Biochemist: Which surface does this minibinder cover on its target, a substrate-binding domain-containing protein from Acidaminococcus intestini?

Target: MCVLAPMRHGPNVFSPDLLERYHKAYPAVTVETVLGDTRELEPLLEEGRLDVLLGVDCTESALFHRIPVGTEALYLVGNREYVKGHLKKGRAVTLQPGSVVSLHDFENLTILGKEKRSTVYSRVTEVLKREGLFTAPLFSISDDETQFELARRKLGVTFCSQLHLTSLFDAKEAPLTPLSVKEITDTLRTDLVTAKAPYEAPYLTAFLEESRRVLQEKYAEIRKFMAKKG

Starting binder: MQKVTLIASPGTELVYYLSLDKKGDLLVYNRYGRPISKKAKKLSPTTFEIEVLYLARDEKGELQIFREKFIVTVKR

In silico complex, binder last:
Amino acid sequence: MCVLAPMRHGPNVFSPDLLERYHKAYPAVTVETVLGDTRELEPLLEEGRLDVLLGVDCTESALFHRIPVGTEALYLVGNREYVKGHLKKGRAVTLQPGSVVSLHDFENLTILGKEKRSTVYSRVTEVLKREGLFTAPLFSISDDETQFELARRKLGVTFCSQLHLTSLFDAKEAPLTPLSVKEITDTLRTDLVTAKAPYEAPYLTAFLEESRRVLQEKYAEIRKFMAKKG
Amino acid sequence: MQKVTLIASPGTELVYYLSLDKKGDLLVYNRYGRPISKKAKKLSPTTFEIEVLYLARDEKGELQIFREKFIVTVKR
Repeated sequence: MCVLAPMRHGPNVFSPDLLERYHKAYPAVTVETVLGDTRELEPLLEEGRLDVLLGVDCTESALFHRIPVGTEALYLVGNREYVKGHLKKGRAVTLQPGSVVSLHDFENLTILGKEKRSTVYSRVTEVLKREGLFTAPLFSISDDETQFELARRKLGVTFCSQLHLTSLFDAKEAPLTPLSVKEITDTLRTDLVTAKAPYEAPYLTAFLEESRRVLQEKYAEIRKFMAKKG
Repeated sequence: MQKVTLIASPGTELVYYLSLDKKGDLLVYNRYGRPISKKAKKLSPTTFEIEVLYLARDEKGELQIFREKFIVTVKR
């Protein structure tokens, strides 16, 4: 059995096409996914309960083998009209995908809360506190799809990692715009992580190779998405 | 090292190896004998409370992460 931990707050990297091809090559391997935060998943990986973790900002440890996938920027995601309506008077800010903004360009932004164990939420919370902008969230929603929908309905803004921007690729022009945030200077590493072992089974090696390829394709799609500008 | 087998749920056995360091603090090793990080609460010179995360199926049959505390005793 191959137990996988995809990103709890990220895209479904394990697409039906990937899993179908993998199953044809390794029909005796059962594939299951487990959702959790990196801090919950690392102990399970260490103890051999997980085979692969796709994680953001994973702990550096001699017990883990890490395959670098990408470096993640964090984005503020909000409805364009909502965000524009919360600009401080006299601020002239471009609000296209990838535009750079400051948290201090806005007033009275509602931040949609995430589960407190989320790596992204922890990083954003640290920045908000440092900038004197943290307030207790009015909503605390663990489901990313619901957070994006609340943002579409102008109930606040959320934050997500770069890979998660794939959720904004809907065929129709979406009202959500991802914005780079000046005060968020850190990047997060995204890695495929396994426990070190004297031998890696061929079925696991094959899965890691296909997963890496799919992730590289998703990053390329994100770059195209963020290149749309006026 | 002392082997312990913890019964976390039906069909879930967790094997650890335990010892004490020079300070009397718990050292935990996985089933392969590798040291692992486990937070332990010392209850006495020989007994500790550890928190274990494990995988089990919920009532819908979906694999989930569970947490459980165990009391372990180390001889010597």

Structural biologist: It covers a glutamate-rich helix and neighboring strands and loops, where target Val34 and Leu44 offer a hydrophobic patch among charged residues. All structures and outcomes here are computed, with no binding measurements behind them.

Biochemist: What does the first trial, Arg34Asn + Tyr54Phe + Leu55Pro, do to the binder?

Structural biologist: Leu55 rests on target Leu44 and Arg49; the other two make only glancing contact. Predicted affinity falls, and no reliable pose emerges. Proline may disrupt the strand carrying position 55.

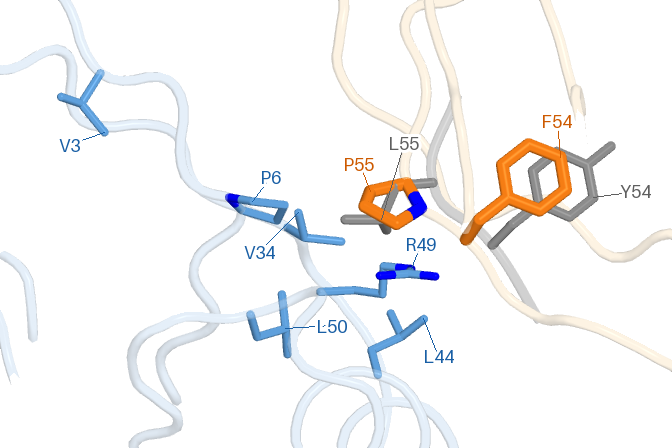
Leu55Pro + Tyr54Phe near target Val34, Leu44 and Arg49, with old side chains gray, new ones orange and target residues blue. Throughout, dashed lines are the polar contacts of just the one model drawn; the text goes by what most predictions agree on, which may be fewer bonds.

Biochemist: And Val15Thr + Lys23Asp + Glu62Arg?

Structural biologist: None of the three has a steady target partner. The prediction is essentially unchanged, so the start remains the working design. Thr15 only grazes target Arg49, probably too lightly to matter.

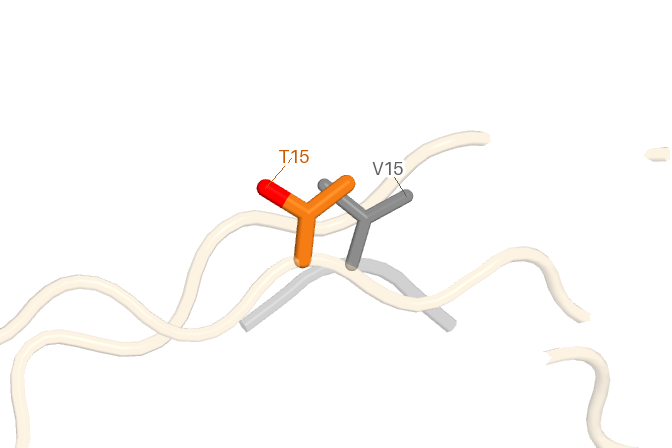
Val15Thr, with no target residue close enough to draw.

Biochemist: What about Lys38Arg + Arg57Asn + Arg67His?

Structural biologist: The originals form salt bridges with target Glu47, Glu32 and Glu40, respectively. The calculation disfavors this set. Arg38 keeps its bridge, Asn57 loses contact, and His67 hydrogen-bonds to target Glu40. Giving up two charge pairs is the likely cost.

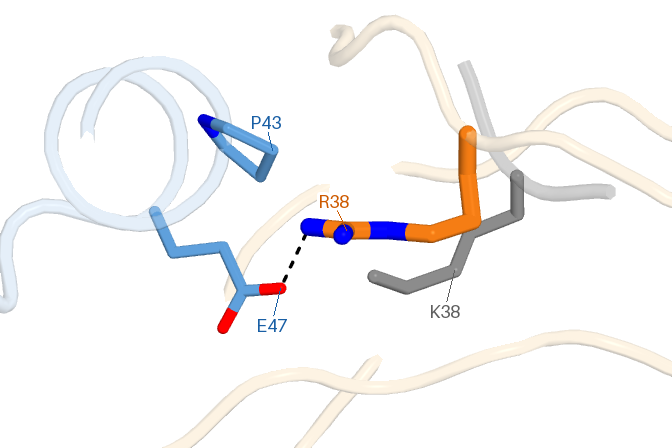
Lys38Arg beside target Pro43 and Glu47.

Biochemist: How does Glu13Lys + Lys38Phe + Ile50Val fare?

Structural biologist: Only Lys38 engages the target, at Glu47. The variant comes out behind in the prediction, with its placement uncertain, perhaps because phenylalanine cannot pair with a carboxylate.

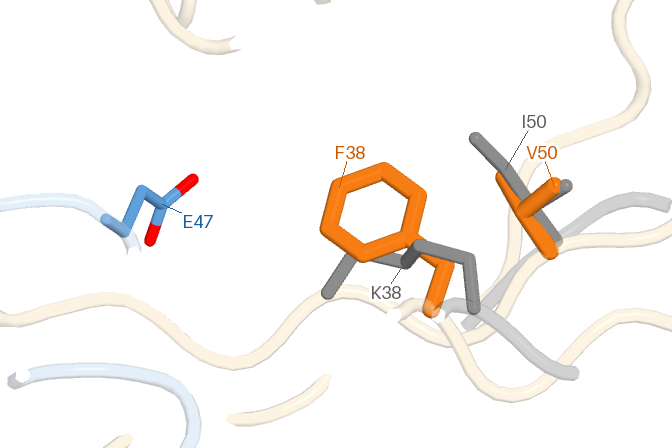
Lys38Phe + Ile50Val, shown with target Glu47.

Biochemist: And Arg31Tyr + Leu55Gln + Ile65Gln?

Structural biologist: Arg31 sits near the like-charged target Arg49, while Leu55 and Ile65 cover the hydrophobic patch. These changes are expected to hurt. The binder shifts: Tyr31 has no steady contact, and the glutamines hydrogen-bond to the target backbone at Glu40 and Arg39. Polar side chains probably suit the patch poorly.

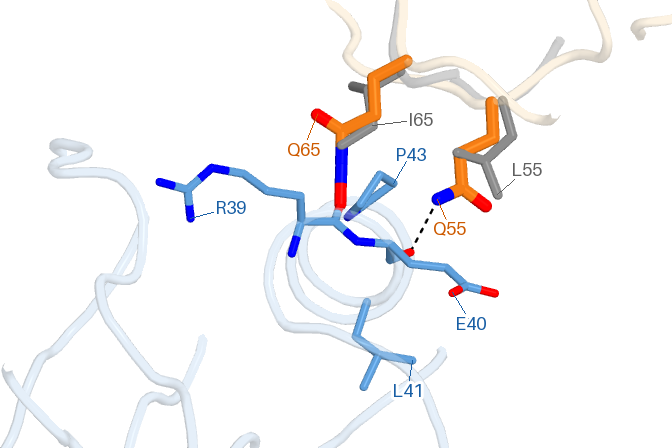
Ile65Gln + Leu55Gln near target Arg39, Glu40 and Pro43, with the old binder overlaid on the new pose.

Biochemist: What happens with Ile36Lys + Lys38Tyr + Arg67Lys?

Structural biologist: Ile36, in a loop, lies against target Glu46 and Glu47, and the others supply salt bridges. Predicted affinity falls sharply, leaving no dependable pose. Losing both packing and charge pairing at target Glu47 could be responsible.

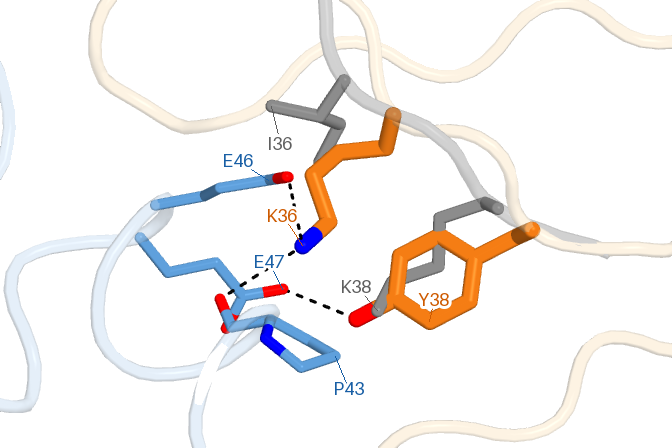
Ile36Lys + Lys38Tyr beside target Pro43, Glu46 and Glu47.

Biochemist: And Arg31Glu + Arg34Glu + Lys38Tyr?

Structural biologist: These basic loop residues lie near target Arg49, Lys196 and Glu47, respectively. The calculation strongly disfavors the trial and cannot place the binder confidently. The acidic helix may repel the added glutamates.

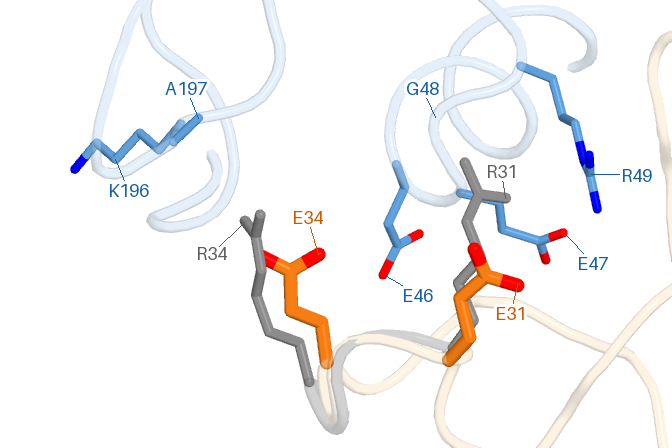
Arg34Glu + Arg31Glu overlaid on the earlier pose, near target Glu47, Arg49 and Lys196.

Biochemist: What about Leu14Phe + Tyr16Phe + Ile36Arg?

Structural biologist: Leu14 brushes target Arg49, Tyr16 hydrogen-bonds to target Glu47, and Ile36 leans on the helix. This comes out far behind in the prediction, without a settled pose. Removing the tyrosine hydroxyl is one plausible cause.

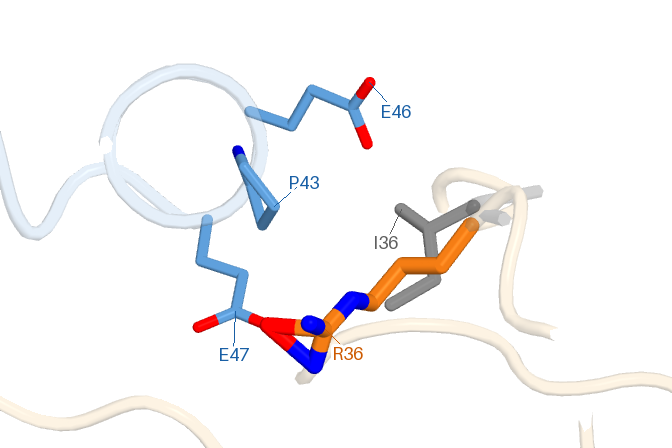
Ile36Arg beside target Pro43, Glu46 and Glu47.

Biochemist: And Pro35His + Ile36Asp + Ile65Tyr?

Structural biologist: Pro35 grazes target Leu63, Ile36 meets two glutamates, and Ile65 covers target Val34 and Leu44. The set is expected to hurt badly, and its contacts are uncertain. Aspartate may be repelled, and tyrosine may crowd the patch.

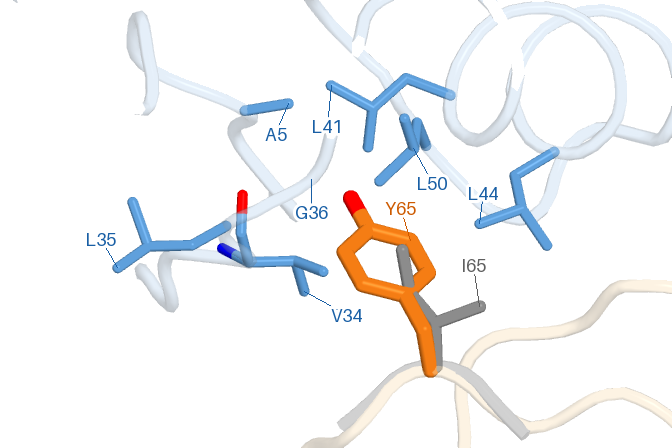
Ile65Tyr overlaid on the earlier pose, near target Val34, Leu41 and Leu44.

Biochemist: How about Tyr16His + Leu63Val + Ile65Tyr?

Structural biologist: The originals touch target Glu47, Glu32 and the hydrophobic patch, respectively. Predicted affinity falls. His16 merely brushes target Arg49, Val63 keeps its partner, and Tyr65 hydrogen-bonds to target Glu40 and touches target Leu41. New contacts here and elsewhere apparently cannot make up for those lost.

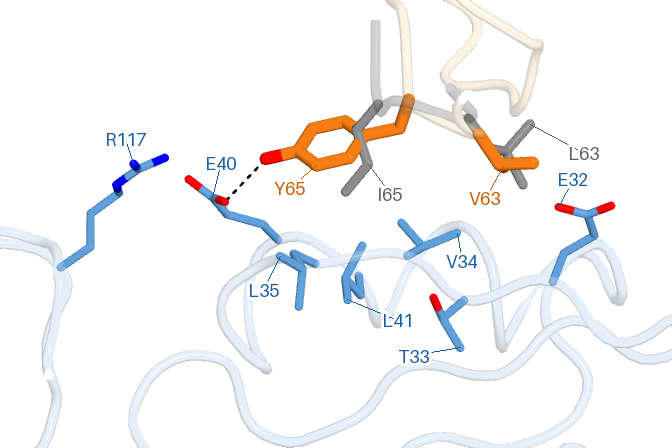
Ile65Tyr + Leu63Val near target Glu32, Val34, Glu40 and Leu41.

Biochemist: And Lys3Glu + Thr5Ile + Arg31Pro?

Structural biologist: Lys3 and Thr5, on the first strand, lack steady contacts; Arg31 is near target Arg49. The calculation favors this variant, which becomes the working design. Pro31 nestles against target Glu47. Binder Tyr16 gains a hydrogen bond to target Arg49, and binder Tyr32 reaches target Gly48 and Ala197, though binder Ser37 loses its backbone hydrogen bond. Relieved repulsion may contribute, but the variants with tyrosine or glutamate here fare worse, so proline's rigidity or the accompanying changes may matter.

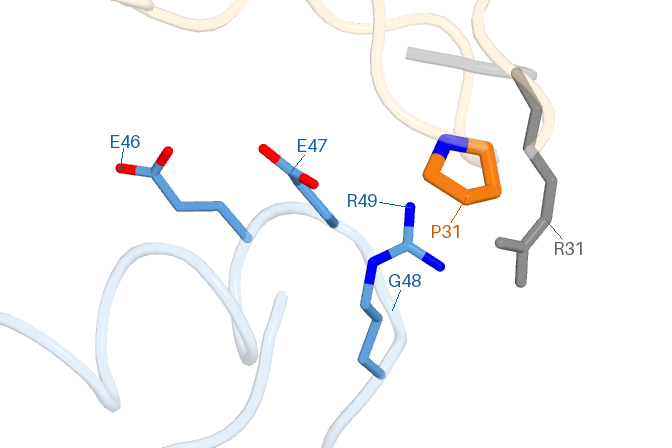
Arg31Pro beside target Glu46, Glu47, Gly48 and Arg49.

Biochemist: From there, what does Pro31Gly + Leu53Met + Arg57Ala do?

Structural biologist: Pro31 touches target Glu47, Leu53 lies across target Glu40, Pro43 and Leu44, and Arg57 pairs with target Glu32. Predicted affinity falls steeply, with no trustworthy pose. A looser loop and a missing salt bridge could both contribute.

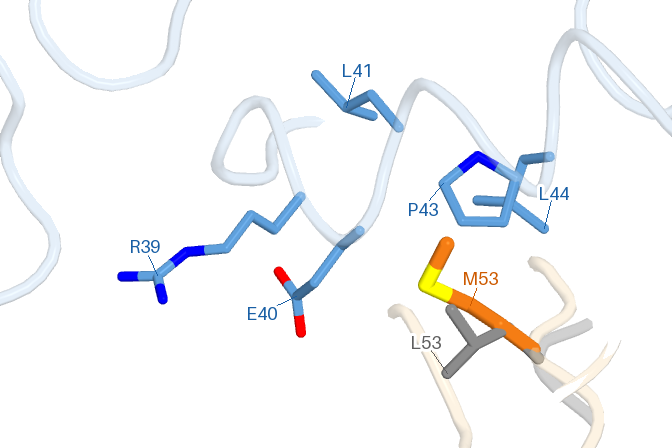
Leu53Met overlaid on the earlier pose, near target Glu40, Pro43 and Leu44.

Biochemist: And Ser37Pro + Leu55Arg + Leu63Glu?

Structural biologist: Ser37 skims target Glu46, Leu55 covers the patch, and Leu63 meets target Val3 and Glu32. The calculation heavily disfavors this and leaves the placement unresolved. Plausibly, arginine buries a charge while glutamate faces another acid.

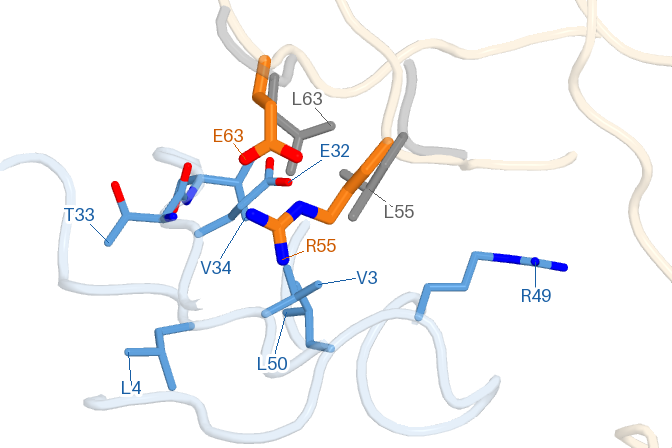
Leu55Arg + Leu63Glu overlaid on the earlier pose, near target Glu32, Val34 and Arg49.

Biochemist: What about Pro35Tyr + Arg57Asn + Leu63Met?

Structural biologist: Pro35 is peripheral, while Arg57 and Leu63 converge on target Glu32. The trial comes out far behind in the prediction, with no convincing pose. Every variant lacking Arg57 loses ground, suggesting its bridge matters, though none isolates it.

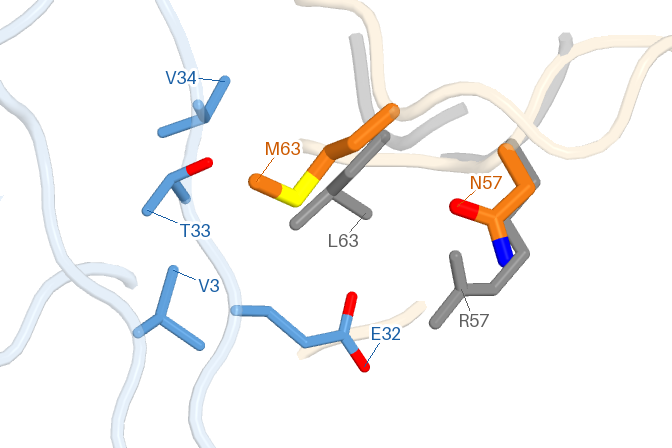
Leu63Met + Arg57Asn overlaid on the earlier pose, near target Val3, Glu32 and Val34.

Biochemist: And Ile7Thr + Pro10Ser + Lys23Asp?

Structural biologist: Ile7 is on the first strand and the others in loops, all without steady target contact. Predicted affinity rises, making this the working design. The new residues have no steady partners either, so contacts do not explain the gain.

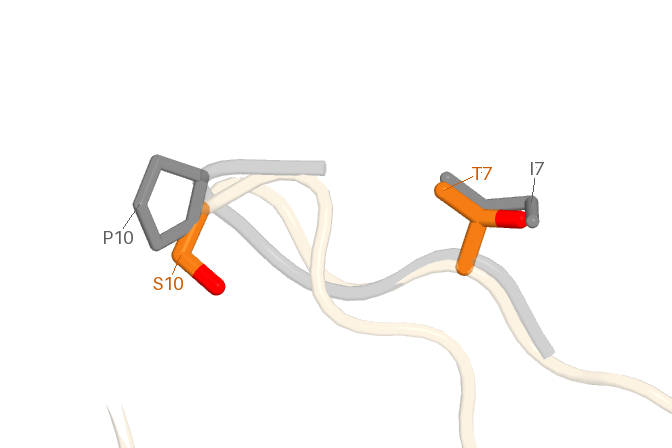
Ile7Thr + Pro10Ser, with no target residue near enough to show.

Biochemist: How does Leu14Val + Tyr32Phe + Ile65Phe compare with that?

Structural biologist: Leu14 now rests on target Arg49, Tyr32 on target Ala197 and Pro198, and Ile65 on the patch. The changes are expected to hurt greatly, and no clear pose appears. As with tyrosine, a ring at position 65 may fit poorly.

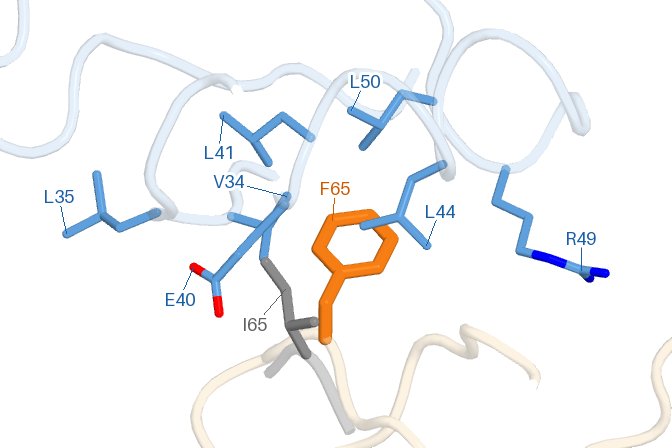
Ile65Phe overlaid on the earlier pose, near target Val34, Leu41 and Leu44.

Biochemist: And Asn30Gly + Tyr32Trp + Leu55Ala?

Structural biologist: Asn30 hydrogen-bonds to the backbone of target Glu46, while Tyr32 and Leu55 cover the target's Ala197 loop and hydrophobic patch. Predicted affinity falls a long way, and the pose is uncertain. Glycine cannot make a side-chain hydrogen bond, and alanine probably leaves a gap.

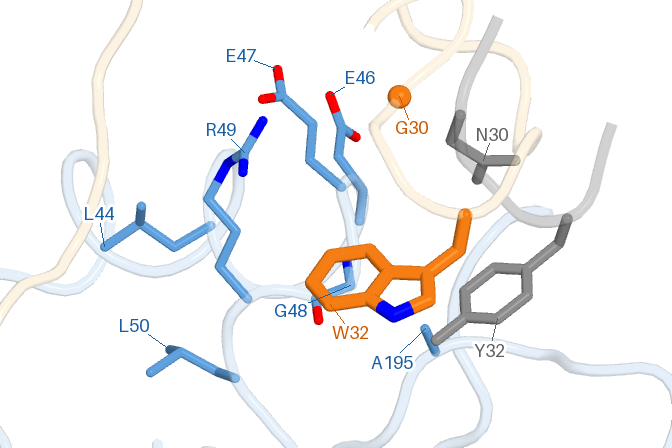
Tyr32Trp + Asn30Gly overlaid on the earlier pose, near target Glu46, Gly48 and Ala195.

Biochemist: What about Tyr32Lys + Ile36His + Leu63Lys?

Structural biologist: The originals lie against the target's Ala197 loop, helix glutamates and Glu32, respectively. The calculation strongly disfavors the set. Lys32 hydrogen-bonds to the backbone of target Gly48, His36 to target Glu47, and Lys63 pairs with target Glu32. However, binder Tyr16 loses its hold on target Glu47. The added polar contacts seem not to repay that and the lost packing.

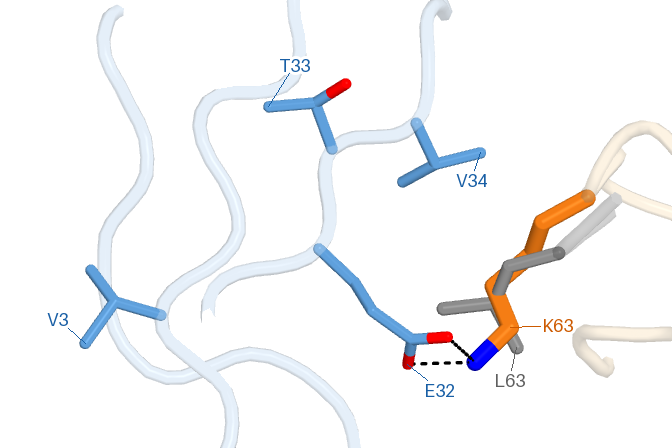
Leu63Lys beside target Val3, Glu32 and Val34.

Biochemist: Which design is best overall?

Structural biologist: The one carrying Lys3Glu + Thr5Ile + Arg31Pro and Ile7Thr + Pro10Ser + Lys23Asp. It comes out far ahead of the start in the prediction, with moderate confidence in its interface.

Final binder: MQEVILTASSGTELVYYLSLDKDGDLLVYNPYGRPISKKAKKLSPTTFEIEVLYLARDEKGELQIFREKFIVTVKR

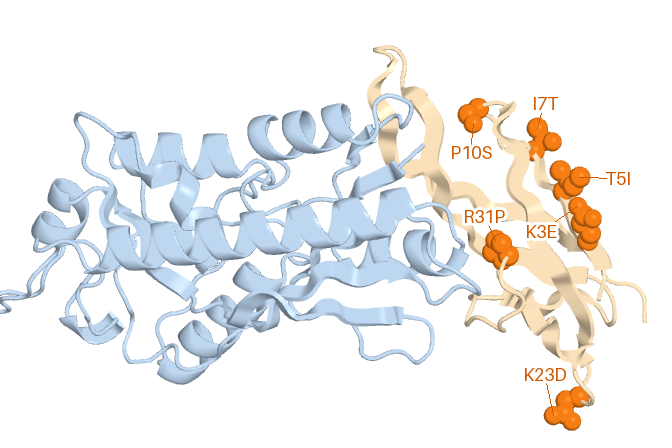
The final complex, with the target pale blue, the binder pale orange and side chains that differ from the start as orange spheres.

Biochemist: So what does this target want from a binder?

Structural biologist: The predictions favor an aliphatic center, with binder Leu53, Leu55 and Ile65 over the patch around target Val34 and Leu44, flanked by binder Ile36 and Leu63. Around it, they favor positive charges at binder positions 38, 57 and 67, facing target Glu47, Glu32 and Glu40. Binder Tyr16 hydrogen-bonds to target Glu47 and Arg49, while the binder's loop adds a hydrogen bond from Asn30 and packing from Pro31 and Tyr32.

They disfavor variants with proline, small or polar residues at 55, rings or glutamine at 65, polar or charged residues at 36, charges at 63, or missing salt bridges. Because the changes come in groups, each preference at a single position remains an inference.